The target was an SseB N-terminal domain-containing protein from Aerococcus, and the sequence used may cover just one domain of it. The site was a patch of loops bordered by pieces of strand and helix, and the binder was an antibody Fv.

Target sequence: MLYFMERKGGLLMTKDIEAVIDRYKEEKTGANTLALLQAVQKSQFQVLLAKDQDGARAGEQERLITVKSPDALTYLAVFTPRGLEAVLADLGPLNTKDLAYADLAAMFMDEKDNPQLAGFMINNNTDHIKFTRELIQKIART

Starting Fv: VH: EVQLVESGGGLVQPGGSLRLSCAASEFTISDYNMSWVRQAPGKGLEWVSVIYKDGSTYYADSVKGRFTISRDNSKNTLYLQMNSLRAEDTGVYYCARLSGRTPFYWGQGTLVTVSS VL: DIQMTQSPSSLSASVGDRVTITCQASQDIGNKLNWYQQKPGKAPKLLIFDTSLMDTGVPSRFSASGSGTDFTFTISSLQPEDIATYYCHQYSSIPVTFGQGTRLEIK

Computed backbone of the complex, before any changes:
């Protein structure tokens, strides 16, 4: 017997996105894929920040954290609460920022913006869910 | 801007003592784990010591009993007291601000030369 | 104590070459592995942390992977400004330890 804390008409909570990810990973049906795409669009994620470490400019800018996937492409690393906990164990606290999907998507709509990034990756150490620039742009047209 | 500035290095004879200082700016030193890392000329990096936020301290075996890490929160300064210095202690000494156990920010280093 | 063994100790390569440096831990460290770059006369700079994470200021030609005991650092297309010594570093346990370093030169 399962019961949502928040129901019909509302935004999904961030814990709910983790359950959608789990169902998708268990079985990649059309229904589970659509549920993932819809849940991601209604969610916020945390990004990690680090300050620039170059000499004269050390500490002046905060930079977003990325990961290179096995496809040799570079993705912005974004996290749900469980994914963030997995990274910060023993590493300790880092600065974070919350970004809604709309904020993330905006980073990939103009090909001149962030040309080094192929998209974003949710929970790179656990779930490896990729949202490519092509997928993000397709979602925006739908 | 986060800055760490080491000082107090110099030439000293074996058996001598030095105190290194690391002045921190743009952050409160007691809010972070802090570390000393050294590098002998032409050699690799060697962790020396750490002081955690809670004040606990740990040392590499090569310096245990001879070196003391400390901080003065009123001066926002980290220290390394080095006693009974040996030739193998020669190197550049860096202070670092950690996240957990990972150095994220480093000072410029100060040179310690132990020679007769 | 956890020993970190880097290979090779030094390396000379041409601009545009793919460069690979390996690091082996004497015991399982999970993903708790960093890579530092140290240019001549400078302090080390954290390049990659938690095995594979890097900030947007790190050129896209850099990457790293691995888990457990075996880790790899790669430069996909070597550039002149990549002249440096590279160190792996484990933070799984105290004492935290560095590899012996890999000195990279351009030919």
């Amino acid at each position: 017997m399962l019961y949502f804390m928040e129901r019909k008409g509302g935004l999904l909570m961030t814990k709910d996105i983790e359950a959608v990810i789990d169902r998708y990973k268990e079985e990649k049906t059309g229904a589970n894929t659509l549920a993932l795409l819809q849940a991601v669009q209604k969610s916020q994620f945390q990004v990690l920040l680090a300050k620039d470490q170059d000499g004269a400019r050390a500490g002046e800018q905060e930079r977003l954290i990325t990961v290179k996937s096995p496809d040799a492409l570079t993705y912005l690393a974004v996290f749900t609460p469980r994914g963030l906990e997995a990274v910060l164990a023993d590493l300790g606290p880092l600065n974070t920022k919350d970004l809604a999907y709309a904020d993330l998507a905006a980073m990939f709509m103009d090909e001149k913006d962030n040309p080094q990034l192929a998209g974003f990756m949710i929970n790179n150490n656990t779930d490896h869910i990729k949202f490519t620039r092509e997928l993000i742009q397709k979602i925006a047209r739908t | 801007e986060v800055q760490l500035v080491e000082s107090g290095g110099g030439l000293v004879q074996p058996g001598g003592s030095l105190r290194l200082s690391c002045a921190a700016s743009e952050f409160t030193i007691s809010d972070y784990n802090m570390s000393w890392v050294r590098q002998a000329p032409g050699k690799g990096l060697e962790w020396v010591s750490v002081i955690y936020k809670d004040g606990s301290t740990y040392y590499a075996d090569s310096v245990k009993g001879r070196f003391t890490i400390s901080r003065d929160n009123s001066k926002n300064t980290l220290y390394l007291q080095m006693n009974s210095l040996r030739a193998e202690d020669t190197g550049v000494y860096y202070c670092a601000r950690l996240s957990g156990r990972t150095p994220f920010y480093w000072g410029q280093g100060t040179l310690v030369t132990v020679s007769s | 104590d956890i020993q970190m063994t880097q290979s090779p100790s030094s390396l000379s390569a041409s601009v545009g070459d793919r460069v690979t440096i390996t690091c082996q831990a004497s015991q399982d460290i999970g993903n708790k592995l960093n890579w530092y770059q140290q240019k001549p006369g400078k302090a080390p700079k954290l390049l990659i942390f938690d095995t594979s994470l890097m900030d947007t200021g790190v050129p896209s030609r850099f990457s790293a992977s691995g888990s457990g005991t075996d880790f790899t650092f790669t430069i996909s297309s070597l550039q002149p400004e990549d002249i440096a010594t590279y160190y792996c570093h484990q933070y799984s346990s105290i004492p935290v330890t560095f590899g012996q370093g890999t000195r990279l030169e351009i030919k």

Every structure and binding effect here is a computed best guess, and none was measured. Antibody residues carry H: or L: for the heavy or light chain, numbered sequentially along each, while target residues have no prefix.

In the starting model, CDR-H3 and several light-chain side chains gathered around the target loop from D90 to L94, and CDR-L2 ran alongside R63 to T66.

## Round 1: L:N31L

The L:N31L variant was predicted to bind more weakly than the running best, then the starting design. This CDR-L1 asparagine had only grazed N125, and with leucine the complex could not be modelled reliably. So faint a contact did not explain the loss.

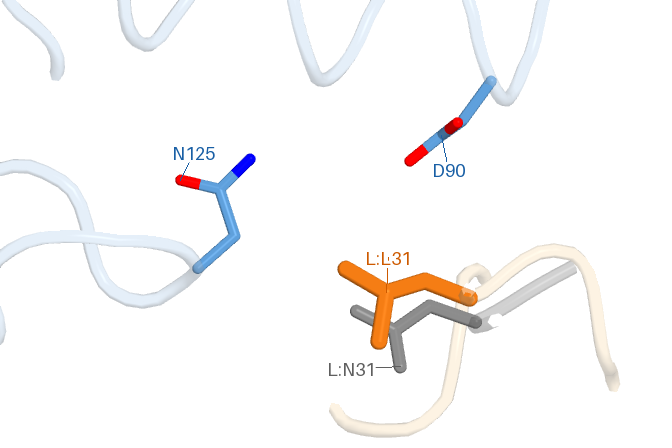
L:N31L near D90 and N125, with the old side chain in gray, the new one in orange and target residues in blue. These views use one predicted model apiece and draw its polar contacts as dashes; the text follows the consensus of the predictions, so the two can differ.

## Round 2: H:G100Y

Benchmarked against the running best, H:G100Y ranked far lower for predicted binding. The glycine, in CDR-H3, had made a backbone-to-backbone hydrogen bond with L91, whereas the tyrosine variant had no trustworthy bound arrangement. Such a bond brings the main chains close together, probably too close here for an aromatic ring.

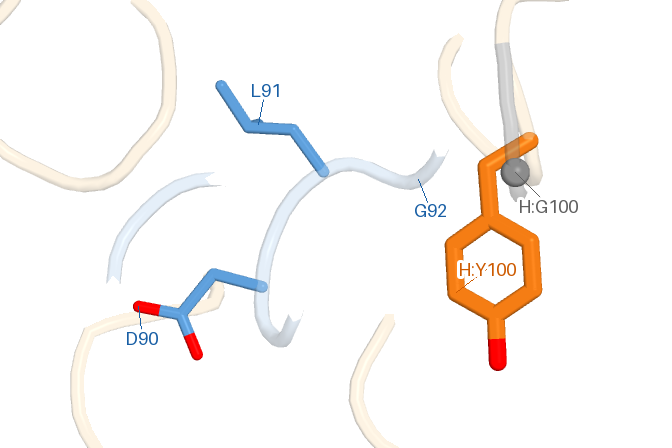
H:G100Y beside target residues D90, L91 and G92.

## Round 3: L:T56Q

Modelled binding improved under L:T56Q, which became the running best. The CDR-L2 threonine had rested against L64 and shared a backbone hydrogen bond with it. Glutamine kept both, added a side-chain hydrogen bond to the L64 backbone and lay against R63, so its longer polar reach may have helped. Elsewhere, L:D55 gained a salt bridge to R63, and H:Y105 stopped touching Q53.

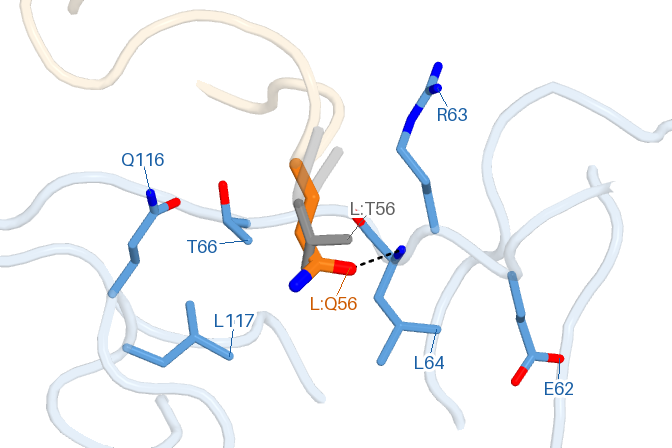
L:T56Q with target residues including E62, R63, L64 and T66.

## Round 4: H:G100P

The H:G100P variant was expected to bind far more weakly than the running best. Where glycine had bonded to the L91 backbone, proline gave no dependable complex. Proline lacks an amide hydrogen and restricts backbone angles, either of which could have upset this part of CDR-H3.

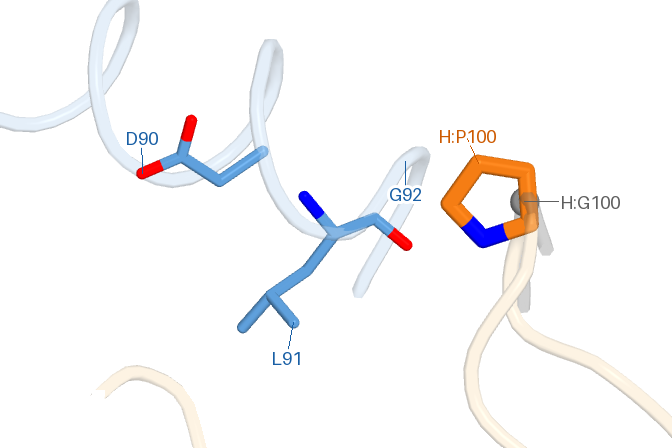
H:G100P next to the target's D90, L91 and G92.

## Round 5: L:Y91R

Compared with the running best, L:Y91R ranked far lower for computed binding. The CDR-L3 tyrosine had lain against the target's D90 and L91, and the arginine variant could not be placed with confidence. Arginine might look attractive beside an aspartate, but it apparently could not replace the ring's broad packing surface.

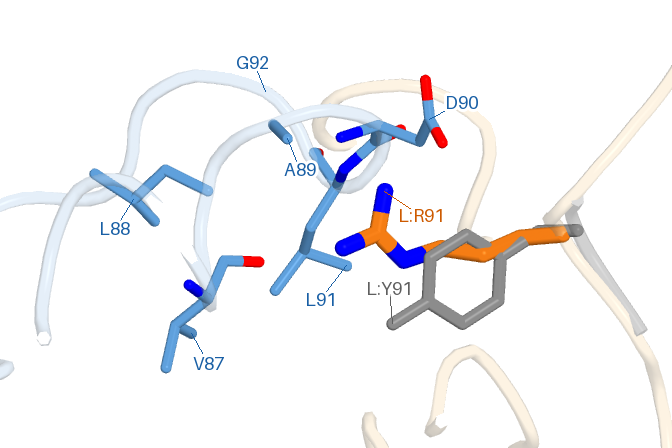
L:Y91R laid onto the earlier design's pose, with target residues V87 through G92.

## Round 6: H:S99W

Predicted binding was severely impaired under H:S99W. This CDR-H3 serine had hydrogen-bonded to the backbone of L91 and P93, and no convincing complex emerged with tryptophan. The swap removed the hydroxyl and added a large ring system, which likely crowded the target loop.

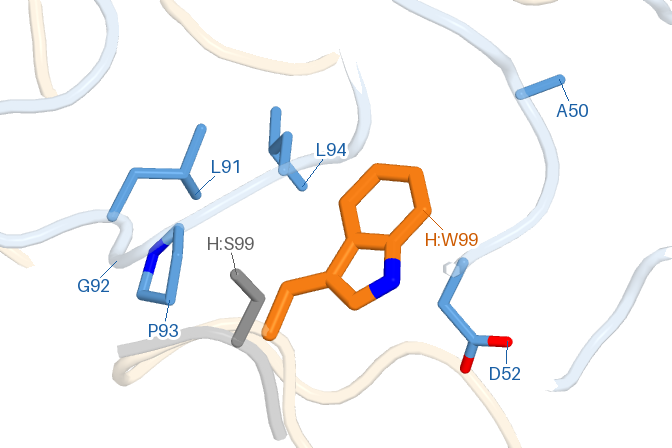
H:S99W with target residues A50, D52 and L91 through L94.

## Round 7: L:D55L

The L:D55L variant was predicted to bind more strongly than the running best, and the swap was carried forward with L:T56Q. This CDR-L2 position traded its salt bridge with R63 for packing against D52. Removing a negative charge near that acidic residue may have been worth more than the ion pair.

The changes spread further. H:V2 gained a backbone hydrogen bond with A56, H:Y105 settled against A56, and the H:W106 backbone bonded to Q53. Meanwhile, H:R97 lost a salt bridge to D54, and L:M54 and L:Q56 gave up backbone hydrogen bonds to T66 and L64, respectively.

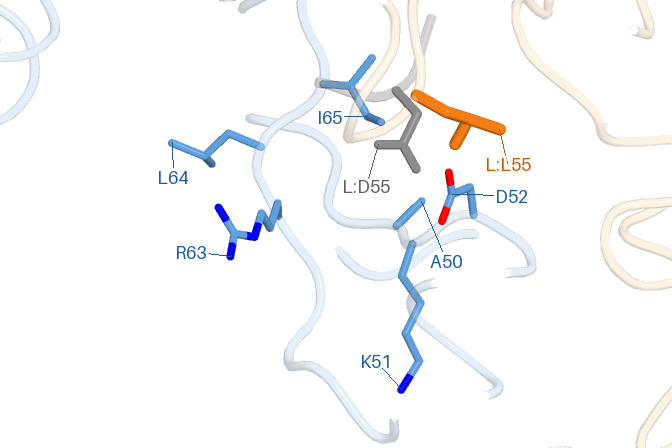
L:D55L among target residues A50 to D52 and R63 to I65.

## Round 8: L:K32H

Set against the running best, L:K32H ranked lower for predicted binding. The CDR-L1 lysine had packed against D90 and formed a salt bridge with it. Histidine kept the packing but offered a hydrogen bond instead, and H:R101 lost its backbone bond to D90. Being shorter and mostly neutral, histidine was presumably a poorer partner for the carboxylate.

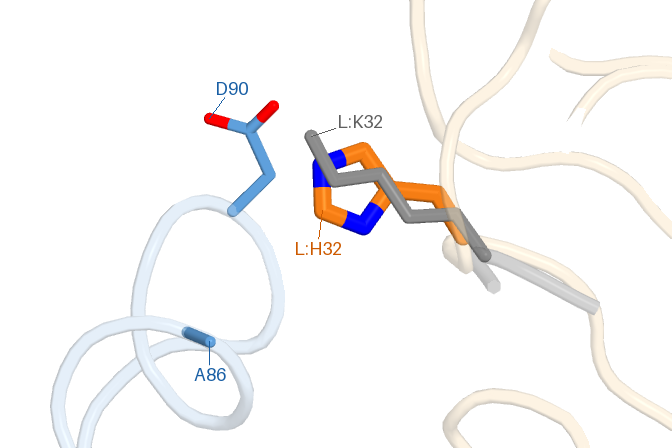
L:K32H near the target's A86 and D90.

## Round 9: H:G100A

Computed binding fell sharply under H:G100A. The glycine had again been bonded to the L91 backbone, and the alanine variant yielded no reliable placement. That even a methyl group was costly suggested either very little room or a backbone shape that favors glycine.

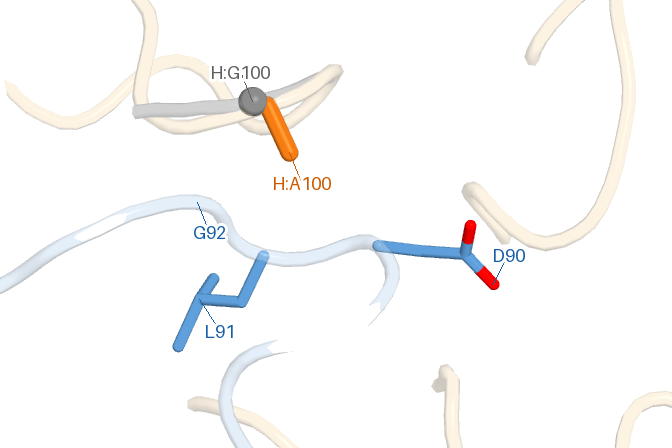
H:G100A superimposed on the earlier design's pose, beside D90, L91 and G92.

## Round 10: H:F104W

The H:F104W variant was expected to bind more strongly than the running best, and it took over that role. Phenylalanine at this CDR-H3 position had contacted L91 and L94. Tryptophan left L91, stayed against L94 and hydrogen-bonded to the K51 backbone. H:W106 also gained packing with Q53, while H:S99 lost its bond to P93. The indole plausibly suited this spot because it combines a hydrophobic face with a hydrogen-bond donor.

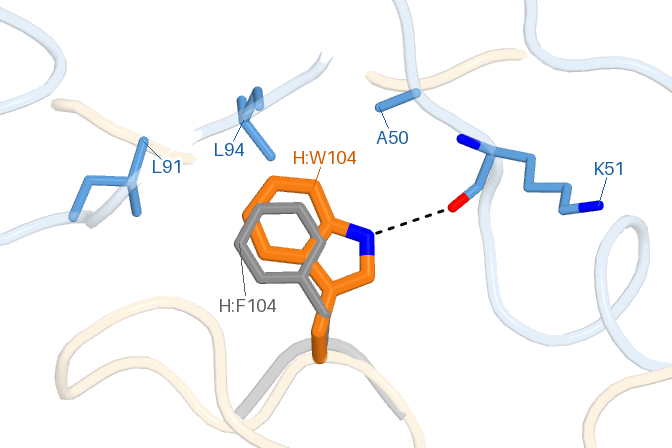
H:F104W with target residues A50, K51, L91 and L94.

## Round 11: H:G100A

Benchmarked against the running best, now carrying H:F104W, H:G100A again ranked far lower for predicted binding. This time the Fv shifted on the target, and alanine touched L91 without glycine's backbone bond. H:R101 lost its backbone bond and salt bridge to D90, and H:T102 came away from L91. The methyl group seemed to dislodge the neighboring stretch of CDR-H3.

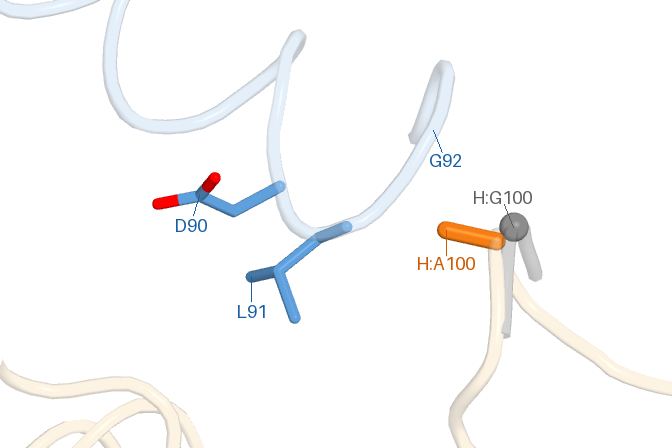
H:G100A alongside target residues D90, L91 and G92.

## Round 12: H:W104G

Modelled binding was greatly impaired under H:W104G. Glycine had no side chain with which to cover L94 or reach the K51 backbone, and no credible complex was found. A gap at the interface and a floppier CDR-H3 were both plausible causes.

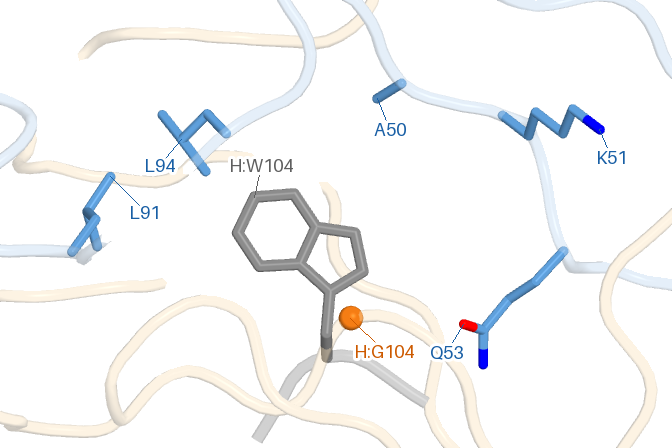
H:W104G among the target's A50, K51, Q53, L91 and L94.

## Round 13: L:F49D

The L:F49D variant was predicted to bind far more weakly than the running best. This framework phenylalanine had nestled against I65, L91 and L94, and with aspartate the binding geometry became uncertain. Burying a small charged group among those hydrophobic side chains would probably sacrifice packing and strip away its water with little in return.

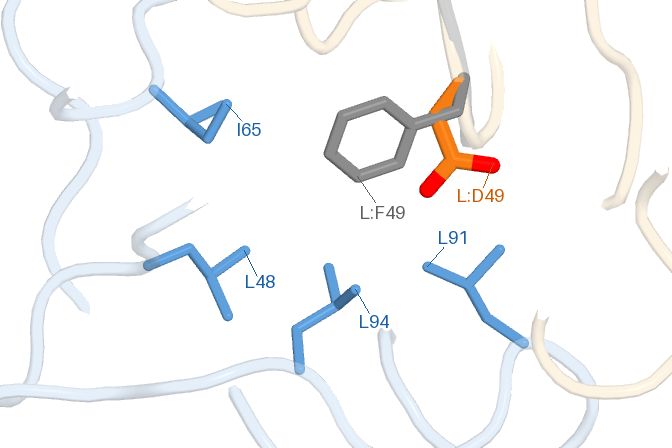
L:F49D laid over the earlier design's pose, with target residues L48, I65, L91 and L94.

## Round 14: L:L53F

Relative to the running best, L:L53F ranked far lower for computed binding. The CDR-L2 leucine had touched I65, F79 and V87, and phenylalanine kept these while reaching V67, A77, N124 and N125. However, H:S99 lost its hydrogen bond to L91, and H:R101 lost its backbone bond and salt bridge to D90. The larger ring apparently bought local packing at the expense of CDR-H3's fit.

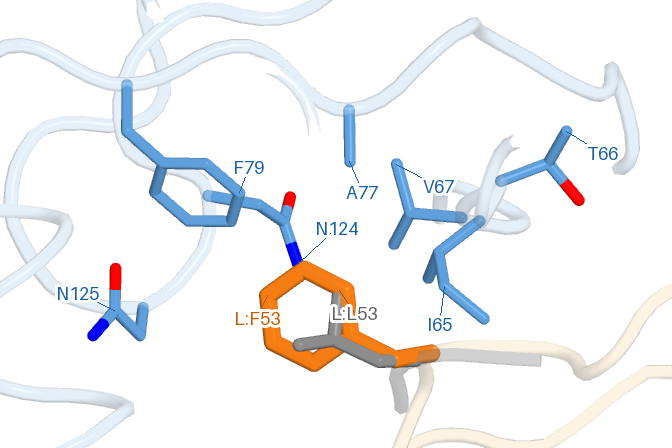
L:L53F with target residues including I65, V67, A77, F79, N124 and N125.

## Round 15: H:R101L

Predicted binding dropped steeply under H:R101L. The CDR-H3 arginine had held D90 through both its backbone and its charge, while leucine made no consistent contact. Packing was also lost between H:W106 and Q53, L:L53 and F79, and L:Q56 and R63. New contacts from H:W104 and L:L55 to A50, and from the L:M54 backbone to T66, did not appear to compensate for letting go of D90.

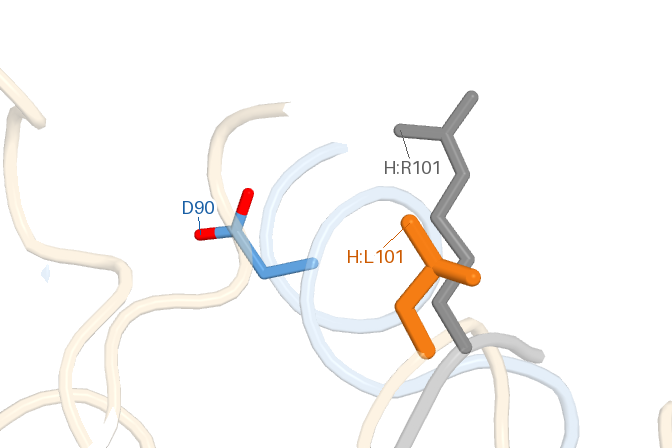
H:R101L beside target residue D90.

## What the predictions favored

The best design overall was L:T56Q+L:D55L+H:F104W, from round 10. It ranked far above the start for predicted binding, and its interface was modelled with confidence.

Final Fv: VH: EVQLVESGGGLVQPGGSLRLSCAASEFTISDYNMSWVRQAPGKGLEWVSVIYKDGSTYYADSVKGRFTISRDNSKNTLYLQMNSLRAEDTGVYYCARLSGRTPWYWGQGTLVTVSS VL: DIQMTQSPSSLSASVGDRVTITCQASQDIGNKLNWYQQKPGKAPKLLIFDTSLMLQGVPSRFSASGSGTDFTFTISSLQPEDIATYYCHQYSSIPVTFGQGTRLEIK

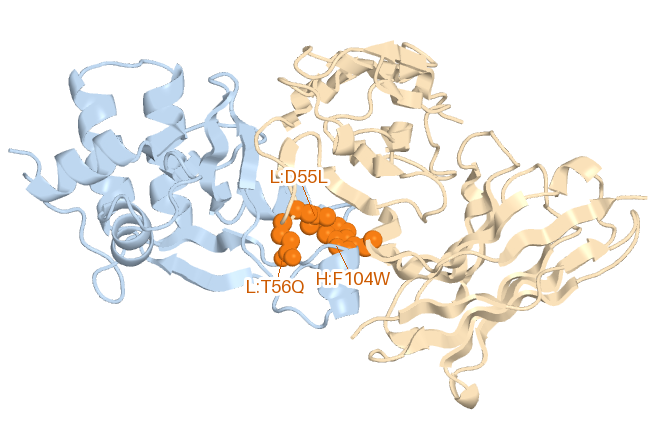
The whole final complex, with the target in pale blue, the binder in pale orange and the side chains that differ from the start as orange spheres.

Above all, the predictions favored a close fit to the target's D90 to L94 loop. That meant a small hydroxyl side chain at H:S99, glycine at H:G100, positive charges at H:R101 and L:K32 facing D90, and an aromatic ring at L:Y91. The adjoining hydrophobic surface was best served by an aromatic at L:F49, a moderately sized aliphatic at L:L53, and H:W104 bridging L94 and the K51 backbone. Along CDR-L2, the models preferred the uncharged L:L55 beside D52 and the longer polar L:Q56 beside R63.

They disfavored adding bulk at H:S99 or H:G100, neutralizing the partners of D90, removing the interface's aromatic rings and, for unclear reasons, putting leucine at L:N31. Extra packing elsewhere was predicted to be a poor trade when it came with CDR-H3 losing its hold on D90.